# Reshaping a minibinder for an Ancylostoma SCP domain

The surface this binder covers is made mostly of loops, with one short piece of helix, and it mixes greasy side chains with polar groups and exposed backbone. It belongs to an SCP domain-containing protein from the hookworm Ancylostoma. The binder is a helical miniprotein of 84 residues.

Target sequence: MHFSSEHCSNQTEMNTDPAREIFVNLHNSYRATVAKGGLQMTNGKKSRACPRMKQLLISSYSCALEAEAYATAKQCLTTDPDVENENWFIATAANKKEAATKAMEAWYNEITTSYMVQATGSQNLLLPSLKIRHFARIVWDLNTQVGCAVHKCGNKFHAVCRYGKGVGVYGSPIYFMGPRACNQCLDKCVDGALCPP

Starting binder: QLDFEDVNLSPAERREQRRQLRRLLREALRALEATAGGEDPELAALGQSPTSILRQVLKNSDRYSDEDLVAVLFAAQREARARQ

Computed backbone of the complex, before any changes:
């Protein structure tokens, strides 16, 4: 599904920016991958499936969260502000679409050098020692809201995404672990992995 | 709350700090248990309520670093204050 140029009427810079579609599609792609389980992690274990991973609908894309993300991106900071429920990245890229893709890859790939604690009796908690907070916000099973921005700061792009309240809080589960994707969807299973809200 | 990231602590000081941290976690758990009736019953049934999570962390506290337990403590304290 594609965004019109007028999707968020108060965001004139972003209205000419195709990055919104990239962010939504890549979030759902990564969420689908994680929901299926089977990711090889650095602790020698494979990740467990999520039976209730929510699909991020284009109709639920948050223009308010985008405005907040854009306010951060416009500051052109040199270090991650570590704002609650926000992912932040400086990309070297040719355009905003490439910057969005690189940001999503950088955030998601935190898992390739780490792991989730998913042994029997664990709760799959987000912990600071894991260094996967950006990954966790992307794959937070109960989250249904996202808004993102890309702003050019000199010769680099700052990519920022904001998520629903409570997403990425340390000490909370990243996602619920269960026997297979979609096992707790109410009605439909999208791409064999995602539960529509 | 003190910054538990001080890398200059001796082994004995770290053991004492961990004992204090477990005490604070137990106090936070008691506070959450006193108001657990207001928790989302669907999350409680799944073992994902704040009270259920803290109980499991305490039961398995030896599996967590001081940094991780501090993060869990702060989350529990924020939840307890929010219920007031």
């Amino acid at each position: 599904m594609h965004f019109s140029s007028e999707h968020c009427s108060n965001q004139t810079e972003m209205n000419t920016d195709p990055a919104r579609e990239i962010f939504v599609n890549l979030h759902n792609s990564y969420r689908a991958t994680v929901a299926k389980g089977g990711l090889q992690m650095t602790n020698g274990k494979k990740s467990r499936a999520c039976p209730r991973m929510k699909q991020l609908l284009i109709s639920s894309y948050s223009c308010a969260l985008e405005a907040e993300a854009y306010a951060t991106a416009k500051q052109c900071l040199t270090t991650d502000p570590d704002v609650e429920n926000e992912n932040w990245f400086i990309a070297t890229a040719a355009n905003k679409k490439e910057a969005a893709t690189k940001a999503m890859e950088a955030w998601y790939n935190e898992i390739t050098t780490s792991y989730m604690v998913q042994a029997t009796g664990s709760q799959n908690l987000l912990l600071p020692s894991l260094k996967i907070r950006h990954f966790a916000r992307i794959v937070w099973d109960l989250n249904t809201q996202v808004g993102c921005a890309v702003h050019k700061c000199g010769n680099k792009f700052h990519a920022v995404c904001r998520y629903g309240k409570g997403v990425g809080v340390y000490g909370s589960p990243i996602y619920f672990m269960g026997p297979r994707a979609c096992n707790q969807c109410l009605d439909k299973c999208v791409d064999g992995a995602l539960c529509p809200p | 709350q003190l910054d538990f990231e001080d890398v200059n602590l001796s082994p004995a000081e770290r053991r004492e700090q961990r004992r204090q941290l477990r005490r604070l976690l137990r106090e936070a758990l008691r506070a959450l248990e006193a108001t657990a009736g207001g928790e989302d019953p669907e999350l409680a049934a799944l073992g994902q309520s704040p009270t259920s999570i803290l109980r499991q962390v305490l039961k398995n506290s030896d599996r967590y670093s001081d940094e991780d337990l501090v993060a869990v403590l702060f989350a529990a304290q924020r939840e307890a204050r929010a219920r007031q």

Every structure and binding outcome here is computed from a modeled interface, not measured. Each trial changes the best design so far and is compared with it.

## Trial 1: D68→S + V72→E

Problem: In the binder's helix 4, D68 rests against target L127 and hydrogen-bonds to S129, including its backbone. Binder V72 grazes target L127 and G171. Does D68→S + V72→E qualify as a predicted improvement?

Solution: It doesn't; predicted binding falls sharply, and we keep the starting design. The model finds no convincing placement for the variant. Serine may be too short to replace aspartate's bonds, and glutamate may bring a charge too near a greasy patch. Either could be responsible.

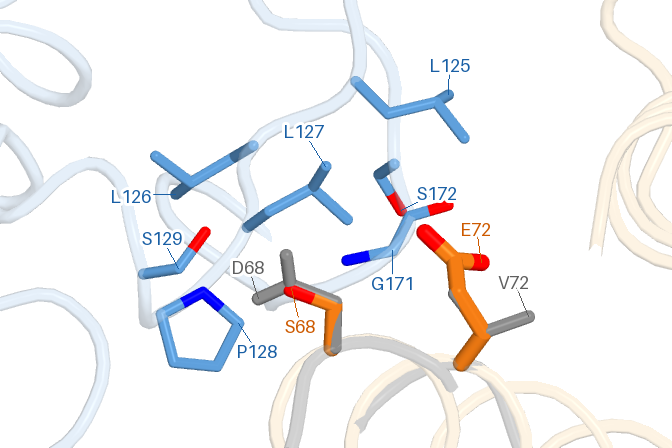
D68→S + V72→E, overlaid on the earlier pose near target L127, S129 and G171, with old side chains gray, new ones orange and target residues blue. These views use one predicted model apiece and draw its polar contacts as dashes; the description keeps to bonds found in a majority of the models.

## Trial 2: L46→F + D68→L

Problem: Binder L46, in helix 2, leans on target F176, while D68 holds target L127 and S129. How does L46→F + D68→L alter the modeled interaction?

Solution: It is greatly diminished, so the starting design stays. F46 leaves F176 and only brushes target Q184. L68 lies against target L125 and L127 but cannot hydrogen-bond through its side chain. Binder E67 takes over bonding to S129, while I53, Y64 and A71 each lose a contact. The new greasy contacts apparently fail to repay this rearrangement.

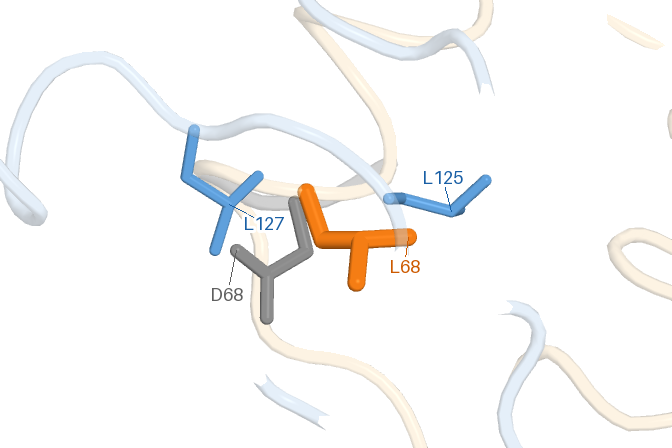
D68→L beside target L125 and L127, with the old binder overlaid on the new pose.

## Trial 3: A75→G

Problem: Binder A75, in helix 4, lightly touches target Y170. What is the expected outcome of A75→G?

Solution: Binding is likely impaired, and the change is dropped. G75 makes no lasting contact with the target. Losing the methyl group removes a little packing, and glycine's flexibility may also loosen the helix.

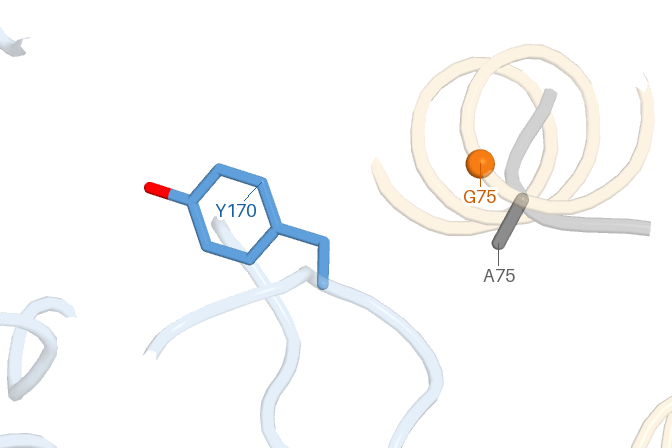
A75→G beside target Y170.

## Trial 4: D68→E + A71→V

Problem: Binder A71 sits against target P128 and Y170, one helical turn from D68 and its bonds to target S129. Does predicted binding survive D68→E + A71→V intact?

Solution: No, it weakens, and neither change is kept. E68 still touches target L127 but loses the S129 bonds, and V71 trades P128 for L127. Binder E67 and Y64 find new hydrogen bonds, but L46 slips off target F176. The two larger side chains may nudge the binder out of position, even though the charge is preserved.

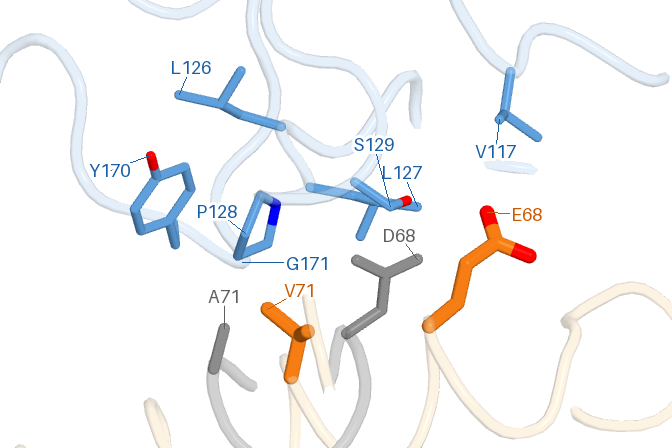
D68→E + A71→V near target L127, P128, S129 and Y170.

## Trial 5: Q56→E

Problem: Binder Q56, in helix 3, lies against target Q123. Does Q56→E earn a place by raising predicted binding?

Solution: It doesn't; predicted binding is about flat, so Q56 stays. E56 only skims target G121 and Q123. The position seems to tolerate a negative charge, but this one finds no useful partner.

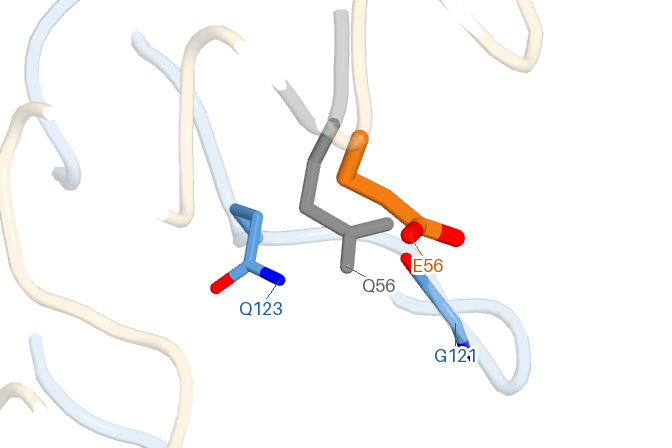
Q56→E beside target G121 and Q123.

## Trial 6: N60→M

Problem: Binder N60, a turn further along helix 3, has no consistent target contact. What does N60→M do to the modeled interaction?

Solution: It leaves the interaction essentially unaltered and is not carried forward. M60 reaches target G121, but glycine probably offers too little surface for methionine to bury itself against.

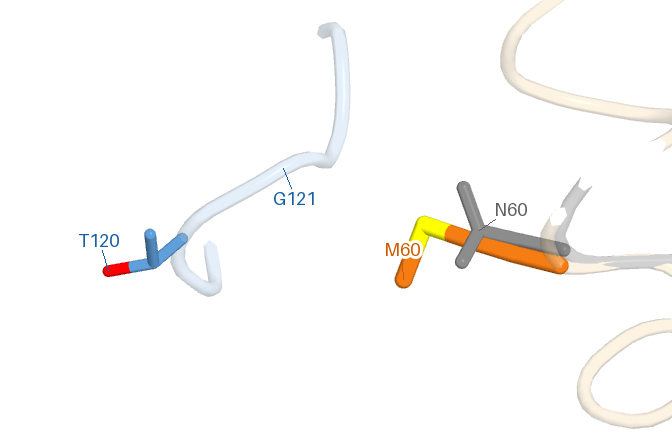
N60→M beside target T120 and G121.

## Trial 7: Q56→N

Problem: Binder Q56 rests on target Q123, and asparagine has the same amide on a side chain one carbon shorter. What should we expect from Q56→N?

Solution: Binding is likely improved, and this becomes the best design so far. N56 keeps the Q123 contact and adds a hydrogen bond to the backbone of target G121. The shorter side chain probably fits this loop better than glutamine or glutamate does.

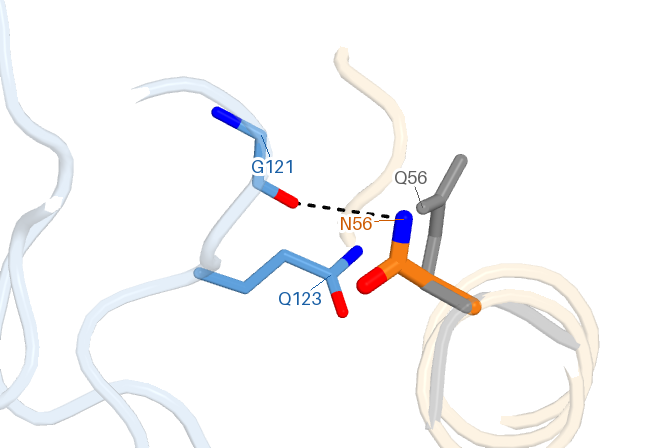
Q56→N beside target G121 and Q123.

## Trial 8: Q48→V + D68→H

Problem: Binder Q48, in a loop, lies on target F176 and now hydrogen-bonds to target R52. D68 still holds target L127 and S129. Does predicted binding come through Q48→V + D68→H intact?

Solution: No, it weakens drastically, and both changes are discarded. No reliable bound arrangement emerges. Valine cannot make glutamine's side-chain bond, and histidine is bulkier than aspartate and lacks its negative charge, so the pair may disturb two separate footholds.

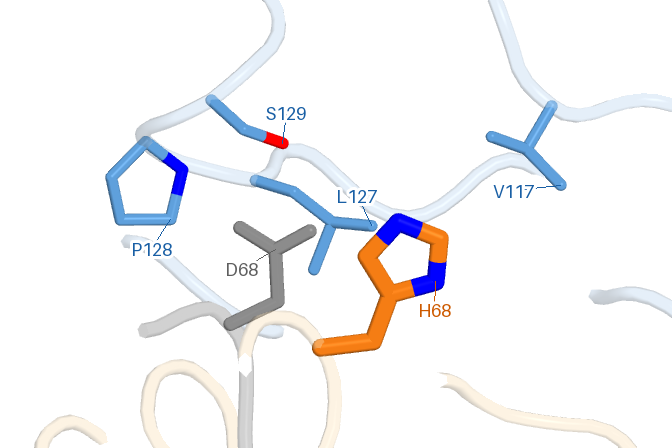
D68→H near target V117, L127, P128 and S129.

## Trial 9: E67→Y + V72→D

Problem: In helix 4, binder E67 lies against target P128, and V72 grazes target L127 and G171. Does E67→Y + V72→D count as a predicted gain?

Solution: It doesn't; predicted binding drops steeply, and the pair is set aside. The model cannot place the binder with confidence. An acid at position 72 may be costly to shield from water, though the bulky tyrosine could also be to blame.

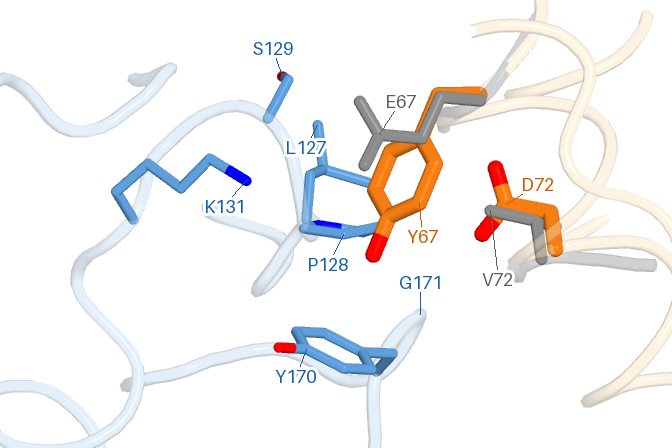
E67→Y + V72→D, overlaid on the earlier pose near target L127, P128 and G171.

## Trial 10: L46→A + N56→D

Problem: Binder L46 leans on target F176, while N56 touches target Q123 and bonds to the G121 backbone. How does L46→A + N56→D affect the modeled interaction?

Solution: It is enhanced, and both changes join the best design so far. D56 keeps Q123 but loses the G121 bond, so that bond is evidently dispensable here. A46 still touches F176, and binder L43 now joins it. Binder Q48 gives up target R52 to lie against M177 and bond to its backbone. The smaller alanine may let helix 2 settle closer, but neither change is tested alone.

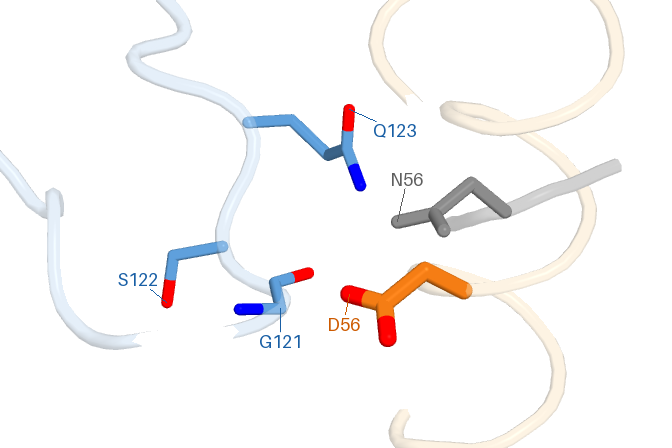
N56→D beside target G121, S122 and Q123.

## Trial 11: E67→F

Problem: Binder E67 rests on target P128, and aromatic rings often stack well on proline. What is the outlook for E67→F?

Solution: Binding is likely impaired, so E67 stays. F67 touches P128 just as glutamate does, and the contacts do not explain the loss. The ring may simply be too exposed to water here.

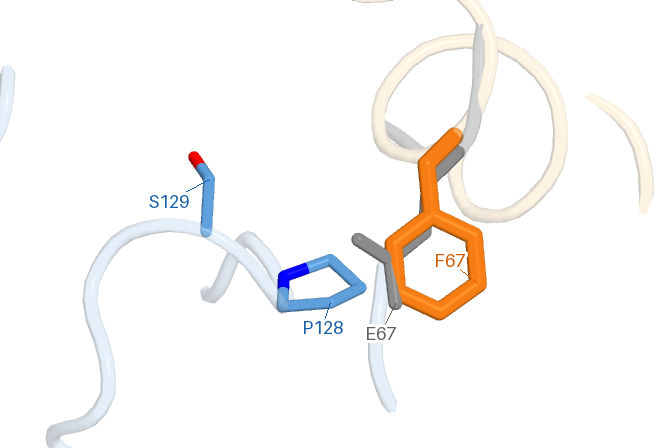
E67→F beside target P128 and S129.

## Trial 12: L43→M + V72→E

Problem: Binder L43, in helix 2, sits on target F176, and V72 skims target L125, L127 and G171. Does predicted binding hold up under L43→M + V72→E?

Solution: No, it weakens severely, and neither change is kept. The variant has no trustworthy bound structure. Methionine is a mild substitute for leucine, so suspicion falls on E72. Trials 1 and 9 also put an acid there and fare similarly, although each includes a second change.

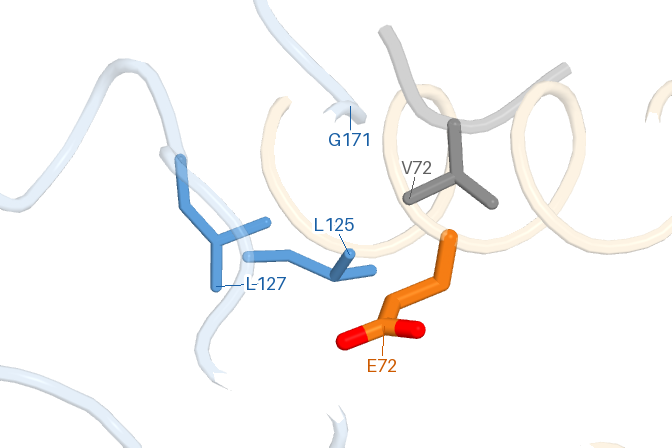
V72→E near target L125, L127 and G171.

## Trial 13: D40→Q + E42→R

Problem: Binder D40, in a loop, has no regular target contact, while E42 in helix 2 hydrogen-bonds to target Q184. Does D40→Q + E42→R qualify as a predicted step up?

Solution: It doesn't; predicted binding goes far down, and the pair is dropped. Neither new residue engages the target steadily. Binder L43 and A46 both leave target F176, and Q48 loses its bond to M177. Removing two acids and adding an arginine may make this stretch too positive to sit near target R52.

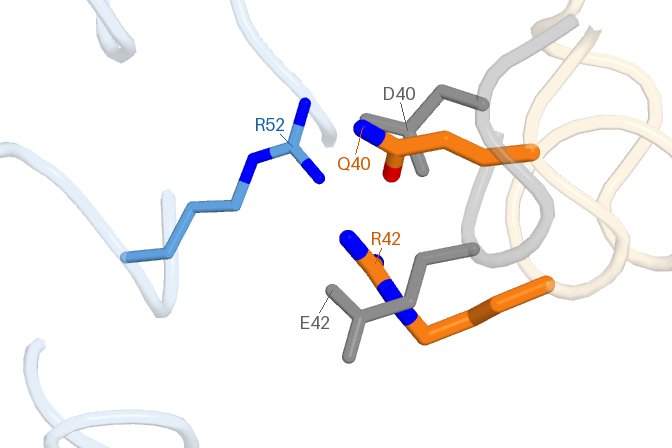
D40→Q + E42→R near target R52, with the old binder overlaid on the new pose.

## Trial 14: Q48→L + I53→L

Problem: Binder Q48 lies on target F176 and M177 and bonds to the M177 backbone. Binder I53, in helix 3, nestles among target Q123, L125 and P173. How does Q48→L + I53→L alter the modeled interaction?

Solution: It is sharply diminished, so both original residues stay. The model settles on no credible complex. Leucine at 48 has no amide for hydrogen bonding, and leucine at 53 branches differently from isoleucine, which could spoil a snug fit. The two effects cannot be separated.

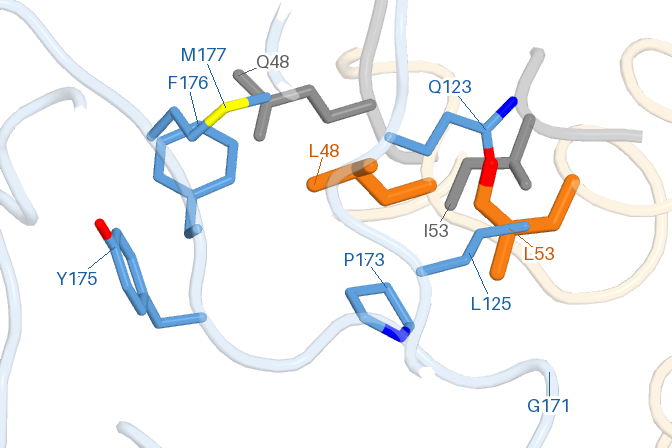
Q48→L + I53→L near target Q123, L125, P173, F176 and M177.

## Trial 15: L43→E + S65→K

Problem: Binder L43 rests on target F176, and S65, in the loop before helix 4, makes no stable target contact. What outcome is expected from L43→E + S65→K?

Solution: Binding is likely improved, and this is the new best design so far. E43 stays on F176 and forms a salt bridge with target R52, as binder D40 now does too. Binder K65 and E67 both touch target S129. Pairing acids with R52 is a plausible source of the gain and fits trial 13, but the lysine may contribute as well.

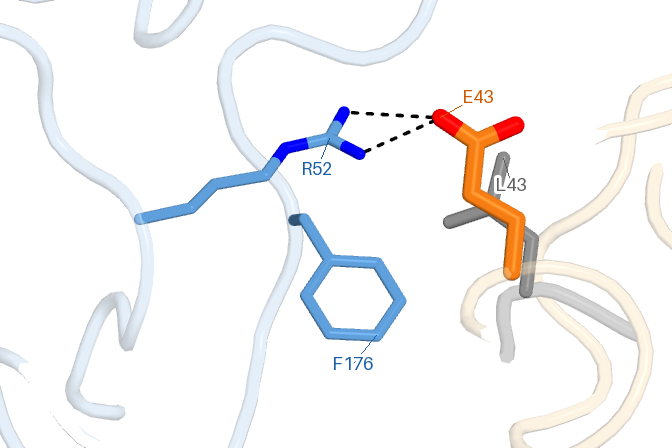
L43→E beside target R52 and F176.

## Trial 16: V70→A + A75→Y

Problem: In helix 4, binder V70 has no persistent target contact, and A75 now sits against target G171. Does predicted binding survive V70→A + A75→Y intact?

Solution: Yes, it is about the same, and without a gain the pair is not adopted. A70 stays clear of the target. Y75 spreads over target G171, S172 and P173, and binder F74 reaches target V169. There seems to be room for a ring, but the added contact brings no net benefit alongside V70→A.

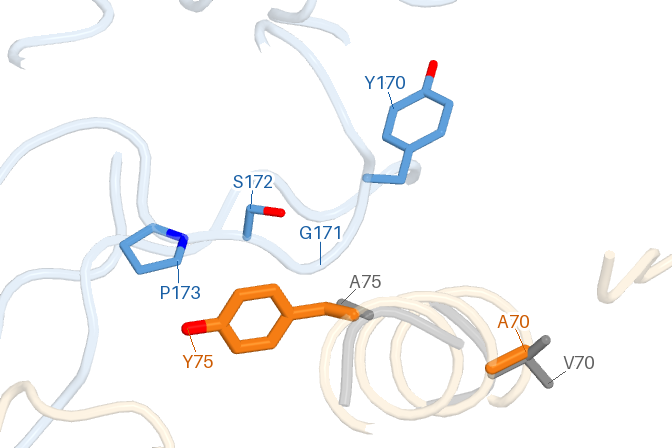
V70→A + A75→Y, shown with target Y170, G171, S172 and P173.

## What this target wants from a binder

The best design overall comes from trial 15 and differs from the start by L43→E + L46→A + Q56→D + S65→K. It is predicted to bind far better than the starting design, with a confidently modeled interface.

Final binder: QLDFEDVNLSPAERREQRRQLRRLLREALRALEATAGGEDPEEAAAGQSPTSILRDVLKNSDRYKDEDLVAVLFAAQREARARQ

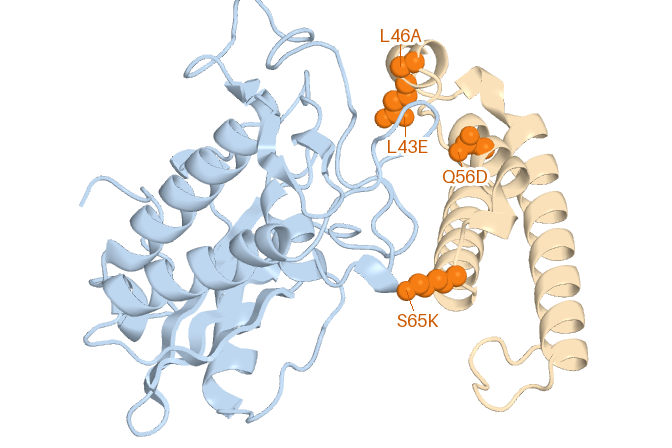
The whole final complex, with the target pale blue, the binder pale orange and side chains that differ from the start as orange spheres.

Around target R52, the predictions favor acids: binder D40 and E43 form salt bridges with it, while E42 rests on target Q184. Beside target F176, they favor a small residue at binder position 46 and glutamine at 48, whose amide can reach the M177 backbone. These preferences all come from paired changes.

In the middle of the interface, they favor keeping binder I53 against target Q123, L125 and P173, with a short polar residue, asparagine or aspartate, at 56. Binder G47 bonds to target Q123 through its backbone and is never varied.

Along helix 4, they favor binder D68 bonded to target S129, with Y64, K65, E67 and a small A71 lining the neighboring surface. Every variant that replaces D68 is predicted to bind worse, though each carries another change. The salt bridge from binder R78 to target E84 is present at both start and finish but goes untested.

The predictions argue against phenylalanine at binder position 67 and glycine at 75. With less certainty, they also argue against an acid at 72, a greasy replacement for Q48 and a shift toward positive charge at 40 and 42. Extra nonpolar contact at 60 or 75 brings no predicted gain in the variants tried.